User: The target is an acyltransferase from Bacillaceae, possibly just one domain of it: MHFELLLEAILGQREIIHELECSICGFNETYYRDPVTKQSIGRACKTCNFVQKFEGVKLAEERAS

The starting binder is a nanobody: QVQLVESGGGSVQAGGSLRLSCAASGRTDSIYFMAWFRQAPGKERENVAVIIWDDGRTYYAESVKGRFTISRDNAKNTVYLQMNSLKPEDTAVYYCAAYTGKDYWFNFNPDSWYWGQGTQVTVSS

Backbone model:
Amino acid sequence: MHFELLLEAILGQREIIHELECSICGFNETYYRDPVTKQSIGRACKTCNFVQKFEGVKLAEERAS
Amino acid sequence: QVQLVESGGGSVQAGGSLRLSCAASGRTDSIYFMAWFRQAPGKERENVAVIIWDDGRTYYAESVKGRFTISRDNAKNTVYLQMNSLKPEDTAVYYCAAYTGKDYWFNFNPDSWYWGQGTQVTVSS
Repeated sequence: MHFELLLEAILGQREIIHELECSICGFNETYYRDPVTKQSIGRACKTCNFVQKFEGVKLAEERAS
Repeated sequence: QVQLVESGGGSVQAGGSLRLSCAASGRTDSIYFMAWFRQAPGKERENVAVIIWDDGRTYYAESVKGRFTISRDNAKNTVYLQMNSLKPEDTAVYYCAAYTGKDYWFNFNPDSWYWGQGTQVTVSS
């Protein structure tokens, strides 16, 4: 599947931090960071075809759901 | 719900140009990005171009970079694919697709998209 174009659209330039077991399917998912700032920017599982973009992480705990 | 209607497909000789249109209707304010895909006989459907709905950023598959341009007319909720310098290898059914997620979680399985019916593009040598 042509996942790389969508990954580029969502995360931009990126470098791999590491891989972890995907909580959905049990195969590997990849974690990415910005190559300049070294900030963690997202993760993707090519088996499940999902991407999570990390944005505004310092505000993510401001409100309990 | 989003409905997509493609138009502009046809036959052209190699080196020619075509412009495809995709008119979006329904809850178009929920669209995060739109894309063009194509599928040649016996091949998997491939993404050739993406446009981010809010800021207009565009992305292209390497095979079409420099020849194809995706664009948007915000006034008409219409996306275009300008295809220049066409090659026989560009022969395919071209599909317009819309993705409507706005949170930070993206599911790119085909069932998570809205799709048009497709329009045939044929490039002869």

Where do they meet?

Expert: The binder covers the target's first helix, around Leu5, Leu6 and Ile10, while its CDR3 loop pairs with the target strand from Asn49 to Lys53. Numbering is sequential along each chain. Every structure and effect here comes from a computed prediction, not a measurement.

User: Do Phe108Gly and Pro110Trp in the binder help or harm predicted binding?

Expert: They harm it greatly. In CDR3, Phe108 packs against the target's Phe3, Leu6, Ile10 and Val51, while Pro110 only grazes its Met1. The new design has no reliable pose. Glycine plausibly leaves that hydrophobic patch bare, though the bulky tryptophan may contribute.

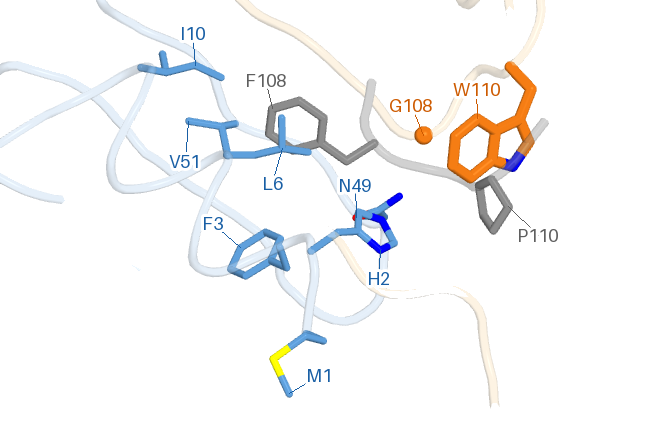
Phe108Gly and Pro110Trp, with old side chains in gray, new ones in orange and target residues, including Met1, Phe3, Leu6 and Ile10, in blue. Here and below, any dashes link polar atoms that lie close in one sampled model; the text counts only contacts that most of the models share.

User: Will Phe106Tyr with Pro110Gln let the binder engage more strongly?

Expert: No, less strongly, by prediction. Phe106 in CDR3 rests on the target's Ile10 and Val51 and hydrogen-bonds to Val51 backbone to backbone. A hydroxyl may suit those greasy neighbors poorly, but the pose becomes uncertain, and glutamine could also matter.

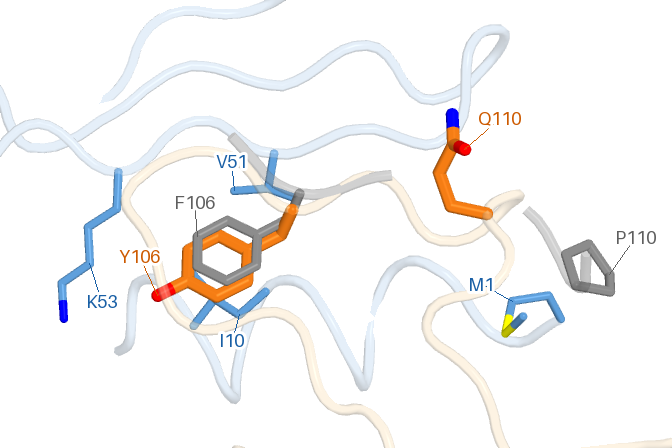
Phe106Tyr and Pro110Gln near target Met1, Ile10 and Val51.

User: Is Phe106Leu with Phe108Tyr enhancing, neutral or detrimental?

Expert: Strongly detrimental to predicted affinity. Both phenylalanines share the target's Ile10 and Val51. Shrinking one and adding a hydroxyl to the other may spoil their joint fit; no dependable placement emerges.

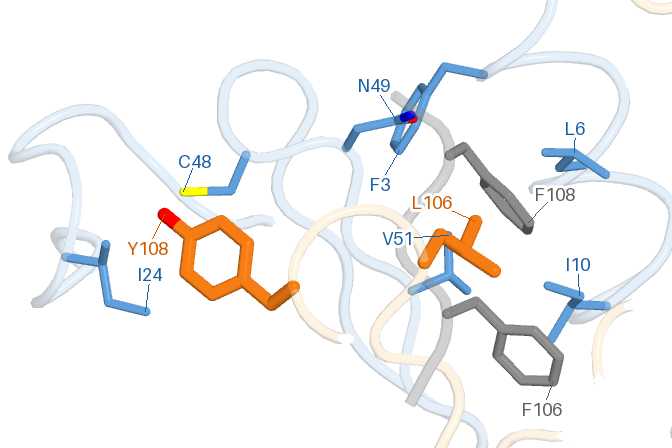
Phe106Leu and Phe108Tyr beside target Phe3, Leu6, Ile10 and Val51.

User: Where does Phe33Ile, Phe108Leu and Asn109Val land relative to the reference, our best design so far?

Expert: Far below it in predicted binding, so the start remains the reference. Phe33 in CDR1 covers the target's Leu6 and Ile10, and Asn109 in CDR3 hydrogen-bonds to its Asn49 and Cys48 backbone. Two rings and an amide go at once, and without a credible pose their effects cannot be separated.

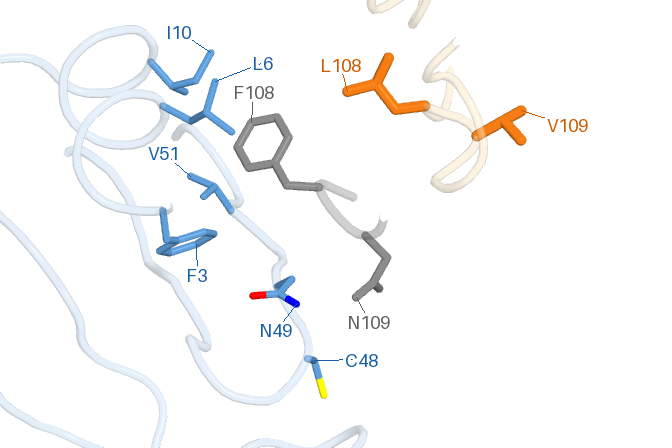
Phe108Leu and Asn109Val laid onto the earlier pose, near target Leu6, Ile10, Cys48 and Asn49.

User: Up, down or flat after Tyr59Phe and Tyr104Phe?

Expert: Flat, as modelled, so neither is kept. In CDR2, Phe59 retains the target's Glu8 and Ala9 but loses Leu5. In CDR3, Phe104 still packs against the target's Lys53 and Glu55 and keeps the backbone bond to Lys53. Neither hydroxyl seems essential.

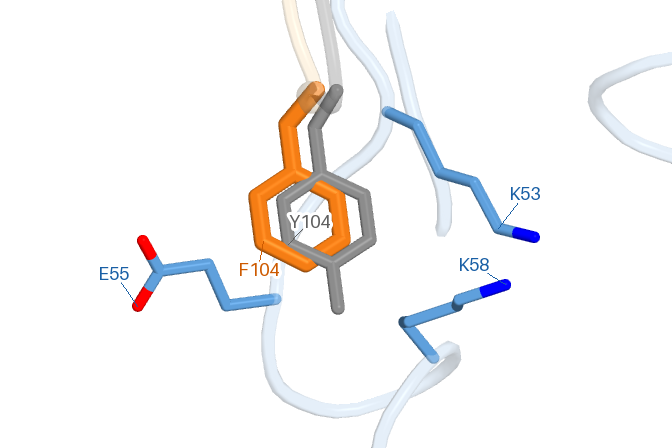
Tyr104Phe beside target Lys53 and Glu55.

User: Tell me plainly whether Tyr59Ser, Tyr104Arg and Asn109Gln help or harm.

Expert: They harm predicted binding, and the binder's placement becomes unclear. Serine offers little to cover the target's helix, arginine brings positive charge near its Lys53, and glutamine lengthens the amide facing its Asn49. Any could contribute.

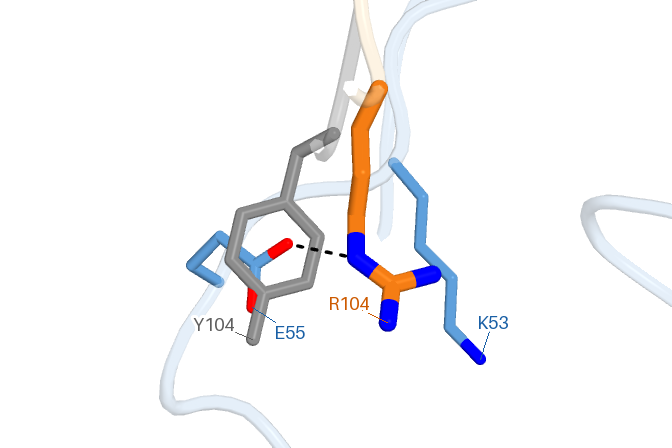
Tyr104Arg with target Lys53 and Glu55.

User: Will Ile52Val, Trp105Arg and Phe106Ala strengthen engagement?

Expert: No, it is predicted to weaken. Ile52 in CDR2 only brushes the target's Ala9, but Trp105 in CDR3 lies against its Ile24, Phe50 and Gln52. No pose is convincing, perhaps because two adjacent rings give way to a charge and a methyl group.

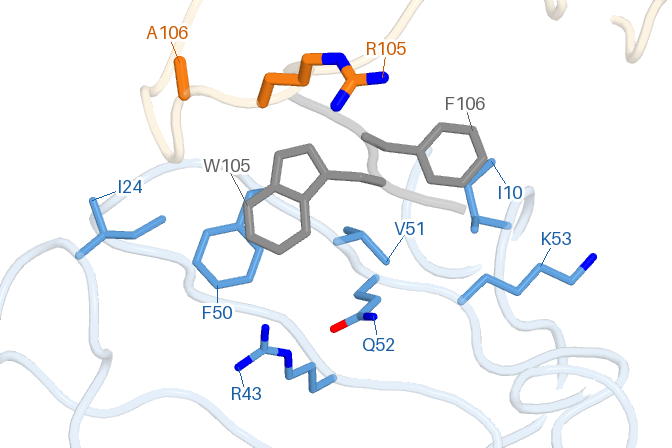
Trp105Arg and Phe106Ala overlaid on the earlier pose, with target Ile10, Ile24, Phe50, Val51 and Gln52.

User: How would you classify Tyr104Lys, Asn107Trp and Asn109Ser?

Expert: Detrimental to computed affinity. Lysine again puts positive charge by the target's Lys53. Tryptophan might crowd CDR3, where Asn107 skims target residues Cys48 to Phe50, and serine shortens the side chain facing Asn49. The pose is too uncertain to single one out.

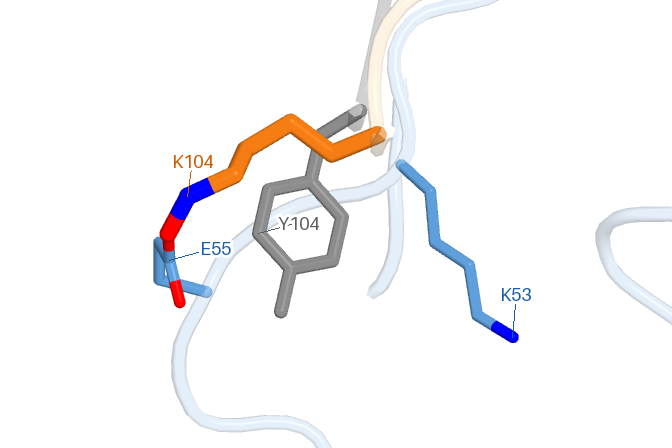
Tyr104Lys next to target Lys53 and Glu55.

User: Where does Ile52Leu, Arg57Leu and Tyr59Leu land?

Expert: On par in predicted binding, so the reference stays. In CDR2, Leu52 now packs against the target's Ala9, Leu57 loses arginine's faint touch there, and Leu59 keeps Glu8 and Ala9 but not Leu5. The binder's Tyr32 also reaches target Ile10. Small gains and losses seem to cancel.

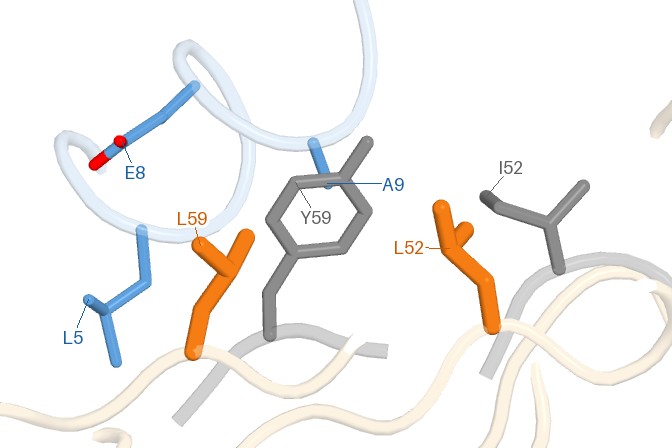
Tyr59Leu and Ile52Leu by target Leu5, Glu8 and Ala9.

User: Up, down or flat with Phe33Met, Tyr59Leu and Phe106Leu?

Expert: Down, by prediction, with no well-defined pose. Leu59 is tolerated in the previous design, so suspicion falls on losing the two rings that meet the target's Ile10.

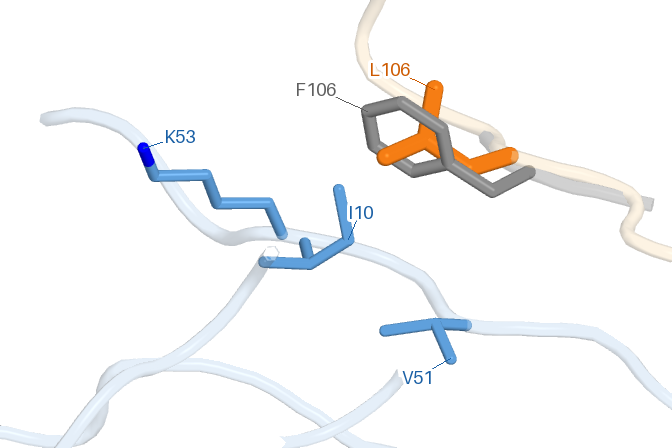
Phe106Leu near target Ile10, Val51 and Lys53.

User: Do Ile52Met, Arg57Gln and Asn109Pro help or harm?

Expert: They harm predicted binding severely, leaving no trustworthy pose. Binder positions 52 and 57 have little contact to lose. Proline may distort the backbone just after binder residue 108, which pairs with the target's Asn49.

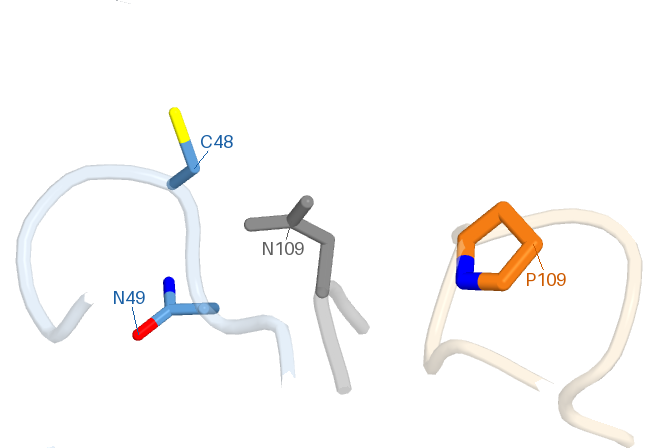
Asn109Pro placed on the earlier pose, beside target Cys48 and Asn49.

User: Will Ile52Lys, Phe108Val and Asn109Ser let it engage more strongly?

Expert: Yes, more strongly in the prediction, and this becomes the reference. Val108 keeps the target's Phe3, Leu6 and the Asn49 backbone bond, trading contact with Ile10 and Val51 for packing on Asn49. Ser109 touches Asn49 without the former hydrogen bonds, Lys52 only grazes the target's Ala9, and the binder's Phe33 gains contact with that alanine. The contacts don't clearly explain the gain, though valine's preference for extended backbone may suit the strand pairing.

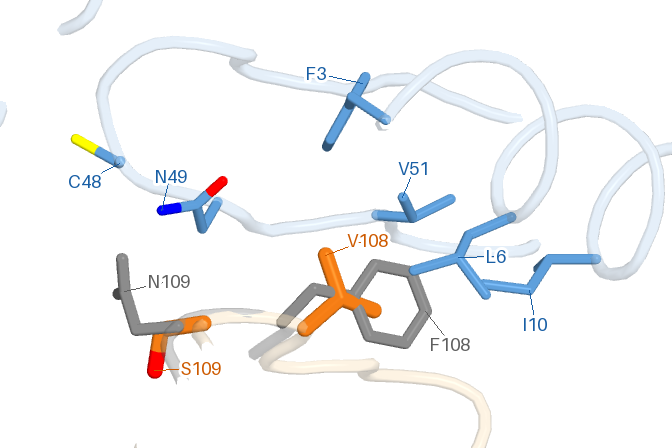
Phe108Val and Asn109Ser among target Phe3, Leu6, Cys48 and Asn49.

User: Enhancing, neutral or detrimental: Tyr104Leu with Val108Ala?

Expert: Detrimental to predicted affinity, with the placement unresolved. Leucine cannot make the hydrogen bond that Tyr104 now forms with the target's Glu55, and alanine may be too small to cover its Phe3 and Leu6.

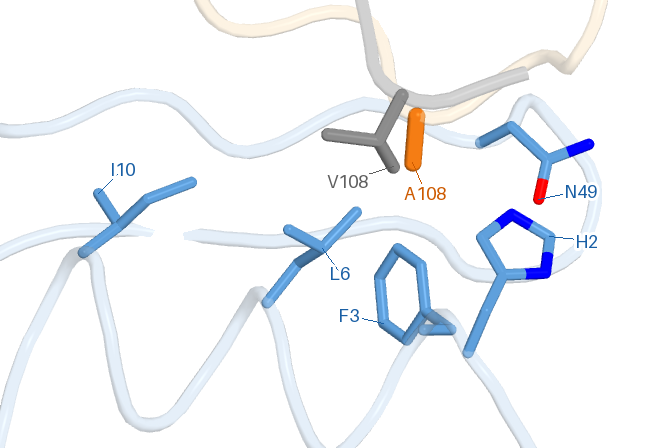
Val108Ala facing target Phe3, Leu6 and Asn49.

User: Where does Asp55Ser with Tyr104Gly land?

Expert: Above the reference in predicted binding, and it takes over. Gly104 gives up tyrosine's side-chain contacts but keeps the backbone bond to the target's Lys53. Binder position 55, in CDR2, has no lasting contact before or after. Nearby, however, Lys52 gains a salt bridge to target Glu61 and a hydrogen bond to the Ala9 backbone, while Arg57 bonds to Glu61's backbone. Removing aspartate's charge may ease that glutamate's approach, or glycine may let CDR3 settle.

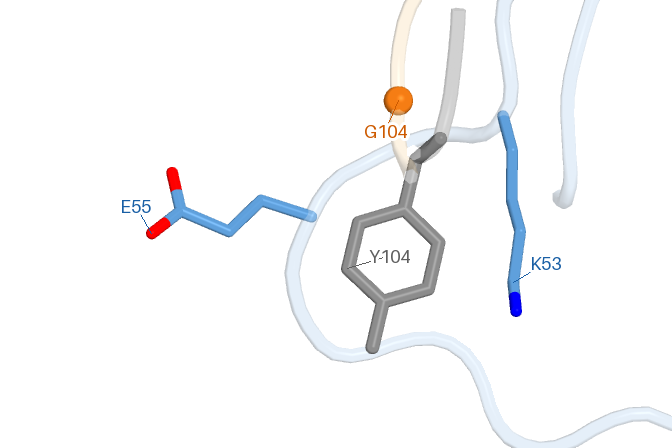
Tyr104Gly alongside target Lys53 and Glu55.

User: Up, down or flat after Trp105Phe and Pro110Leu?

Expert: Up, as computed, so both carry forward. Phe105 keeps tryptophan's contacts with the target's Phe50 and Gln52, and Leu110 packs against its His2, which proline hardly reaches. That added packing is a plausible cause, though neither mutation is tested alone.

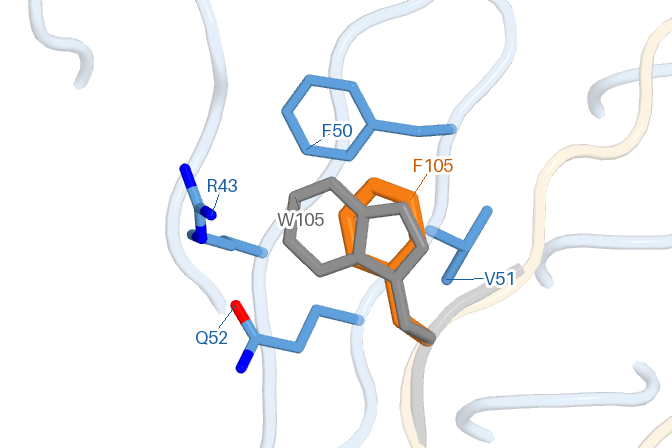
Trp105Phe by target Phe50, Val51 and Gln52.

User: Do Phe33Leu and Arg57His help or harm?

Expert: They harm predicted binding greatly, so the reference stands. Phe33 covers the target's Leu6, Ala9 and Ile10, whereas leucine only brushes Leu6. His57 still touches and hydrogen-bonds to target Glu61, but lacks arginine's salt bridge and its bond to the backbone. The binder's Val50 also loses target Leu6, and its Asp103 loses packing and a salt bridge with target Lys53, suggesting a wider loosening.

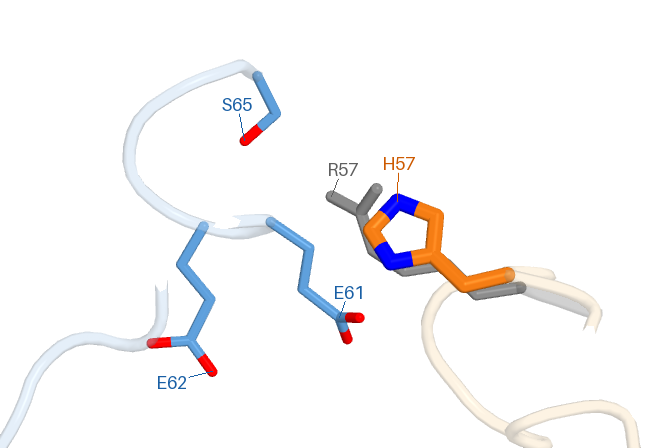
Arg57His near target Glu61, Glu62 and Ser65.

User: Which design is best overall?

Expert: The one carrying Ile52Lys, Asp55Ser, Tyr104Gly, Trp105Phe, Phe108Val, Asn109Ser and Pro110Leu. It is predicted to bind far better than the start, with moderate confidence in its interface.

Its sequence is: QVQLVESGGGSVQAGGSLRLSCAASGRTDSIYFMAWFRQAPGKERENVAVIKWDSGRTYYAESVKGRFTISRDNAKNTVYLQMNSLKPEDTAVYYCAAYTGKDGFFNVSLDSWYWGQGTQVTVSS

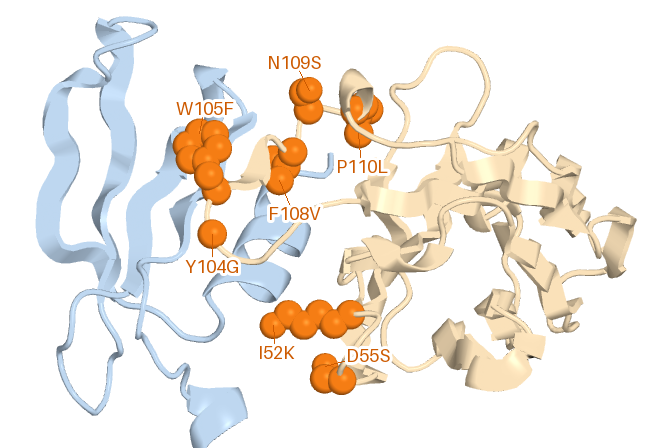
The whole final complex, with the target pale blue, the binder pale orange and side chains that differ from the start as orange spheres.

User: What does this target want from a binder?

Expert: The predictions favor hydrophobic cover for its first helix and backbone pairing with its strand, where binder residues 104, 106 and 108 meet target Lys53, Val51 and Asn49.

In the binder, they favor phenylalanine at 33 and 106, both against target Ile10; every design replacing either fares worse. They also favor compact valine at 108, an aromatic ring at 105 and leucine at 110, while glycine suffices at 104 and serine at 109. Position 59 tolerates phenylalanine or leucine in place of tyrosine. Around this core, the favored charges are complementary: binder Lys52 and Arg57 for target Glu61, and binder Asp103 for target Lys53.

They disfavor designs with positive charge at binder positions 104 or 105, proline at 109, or glycine, alanine, leucine or tyrosine at 108. Since every design changes several residues together, these preferences are inferences from combinations.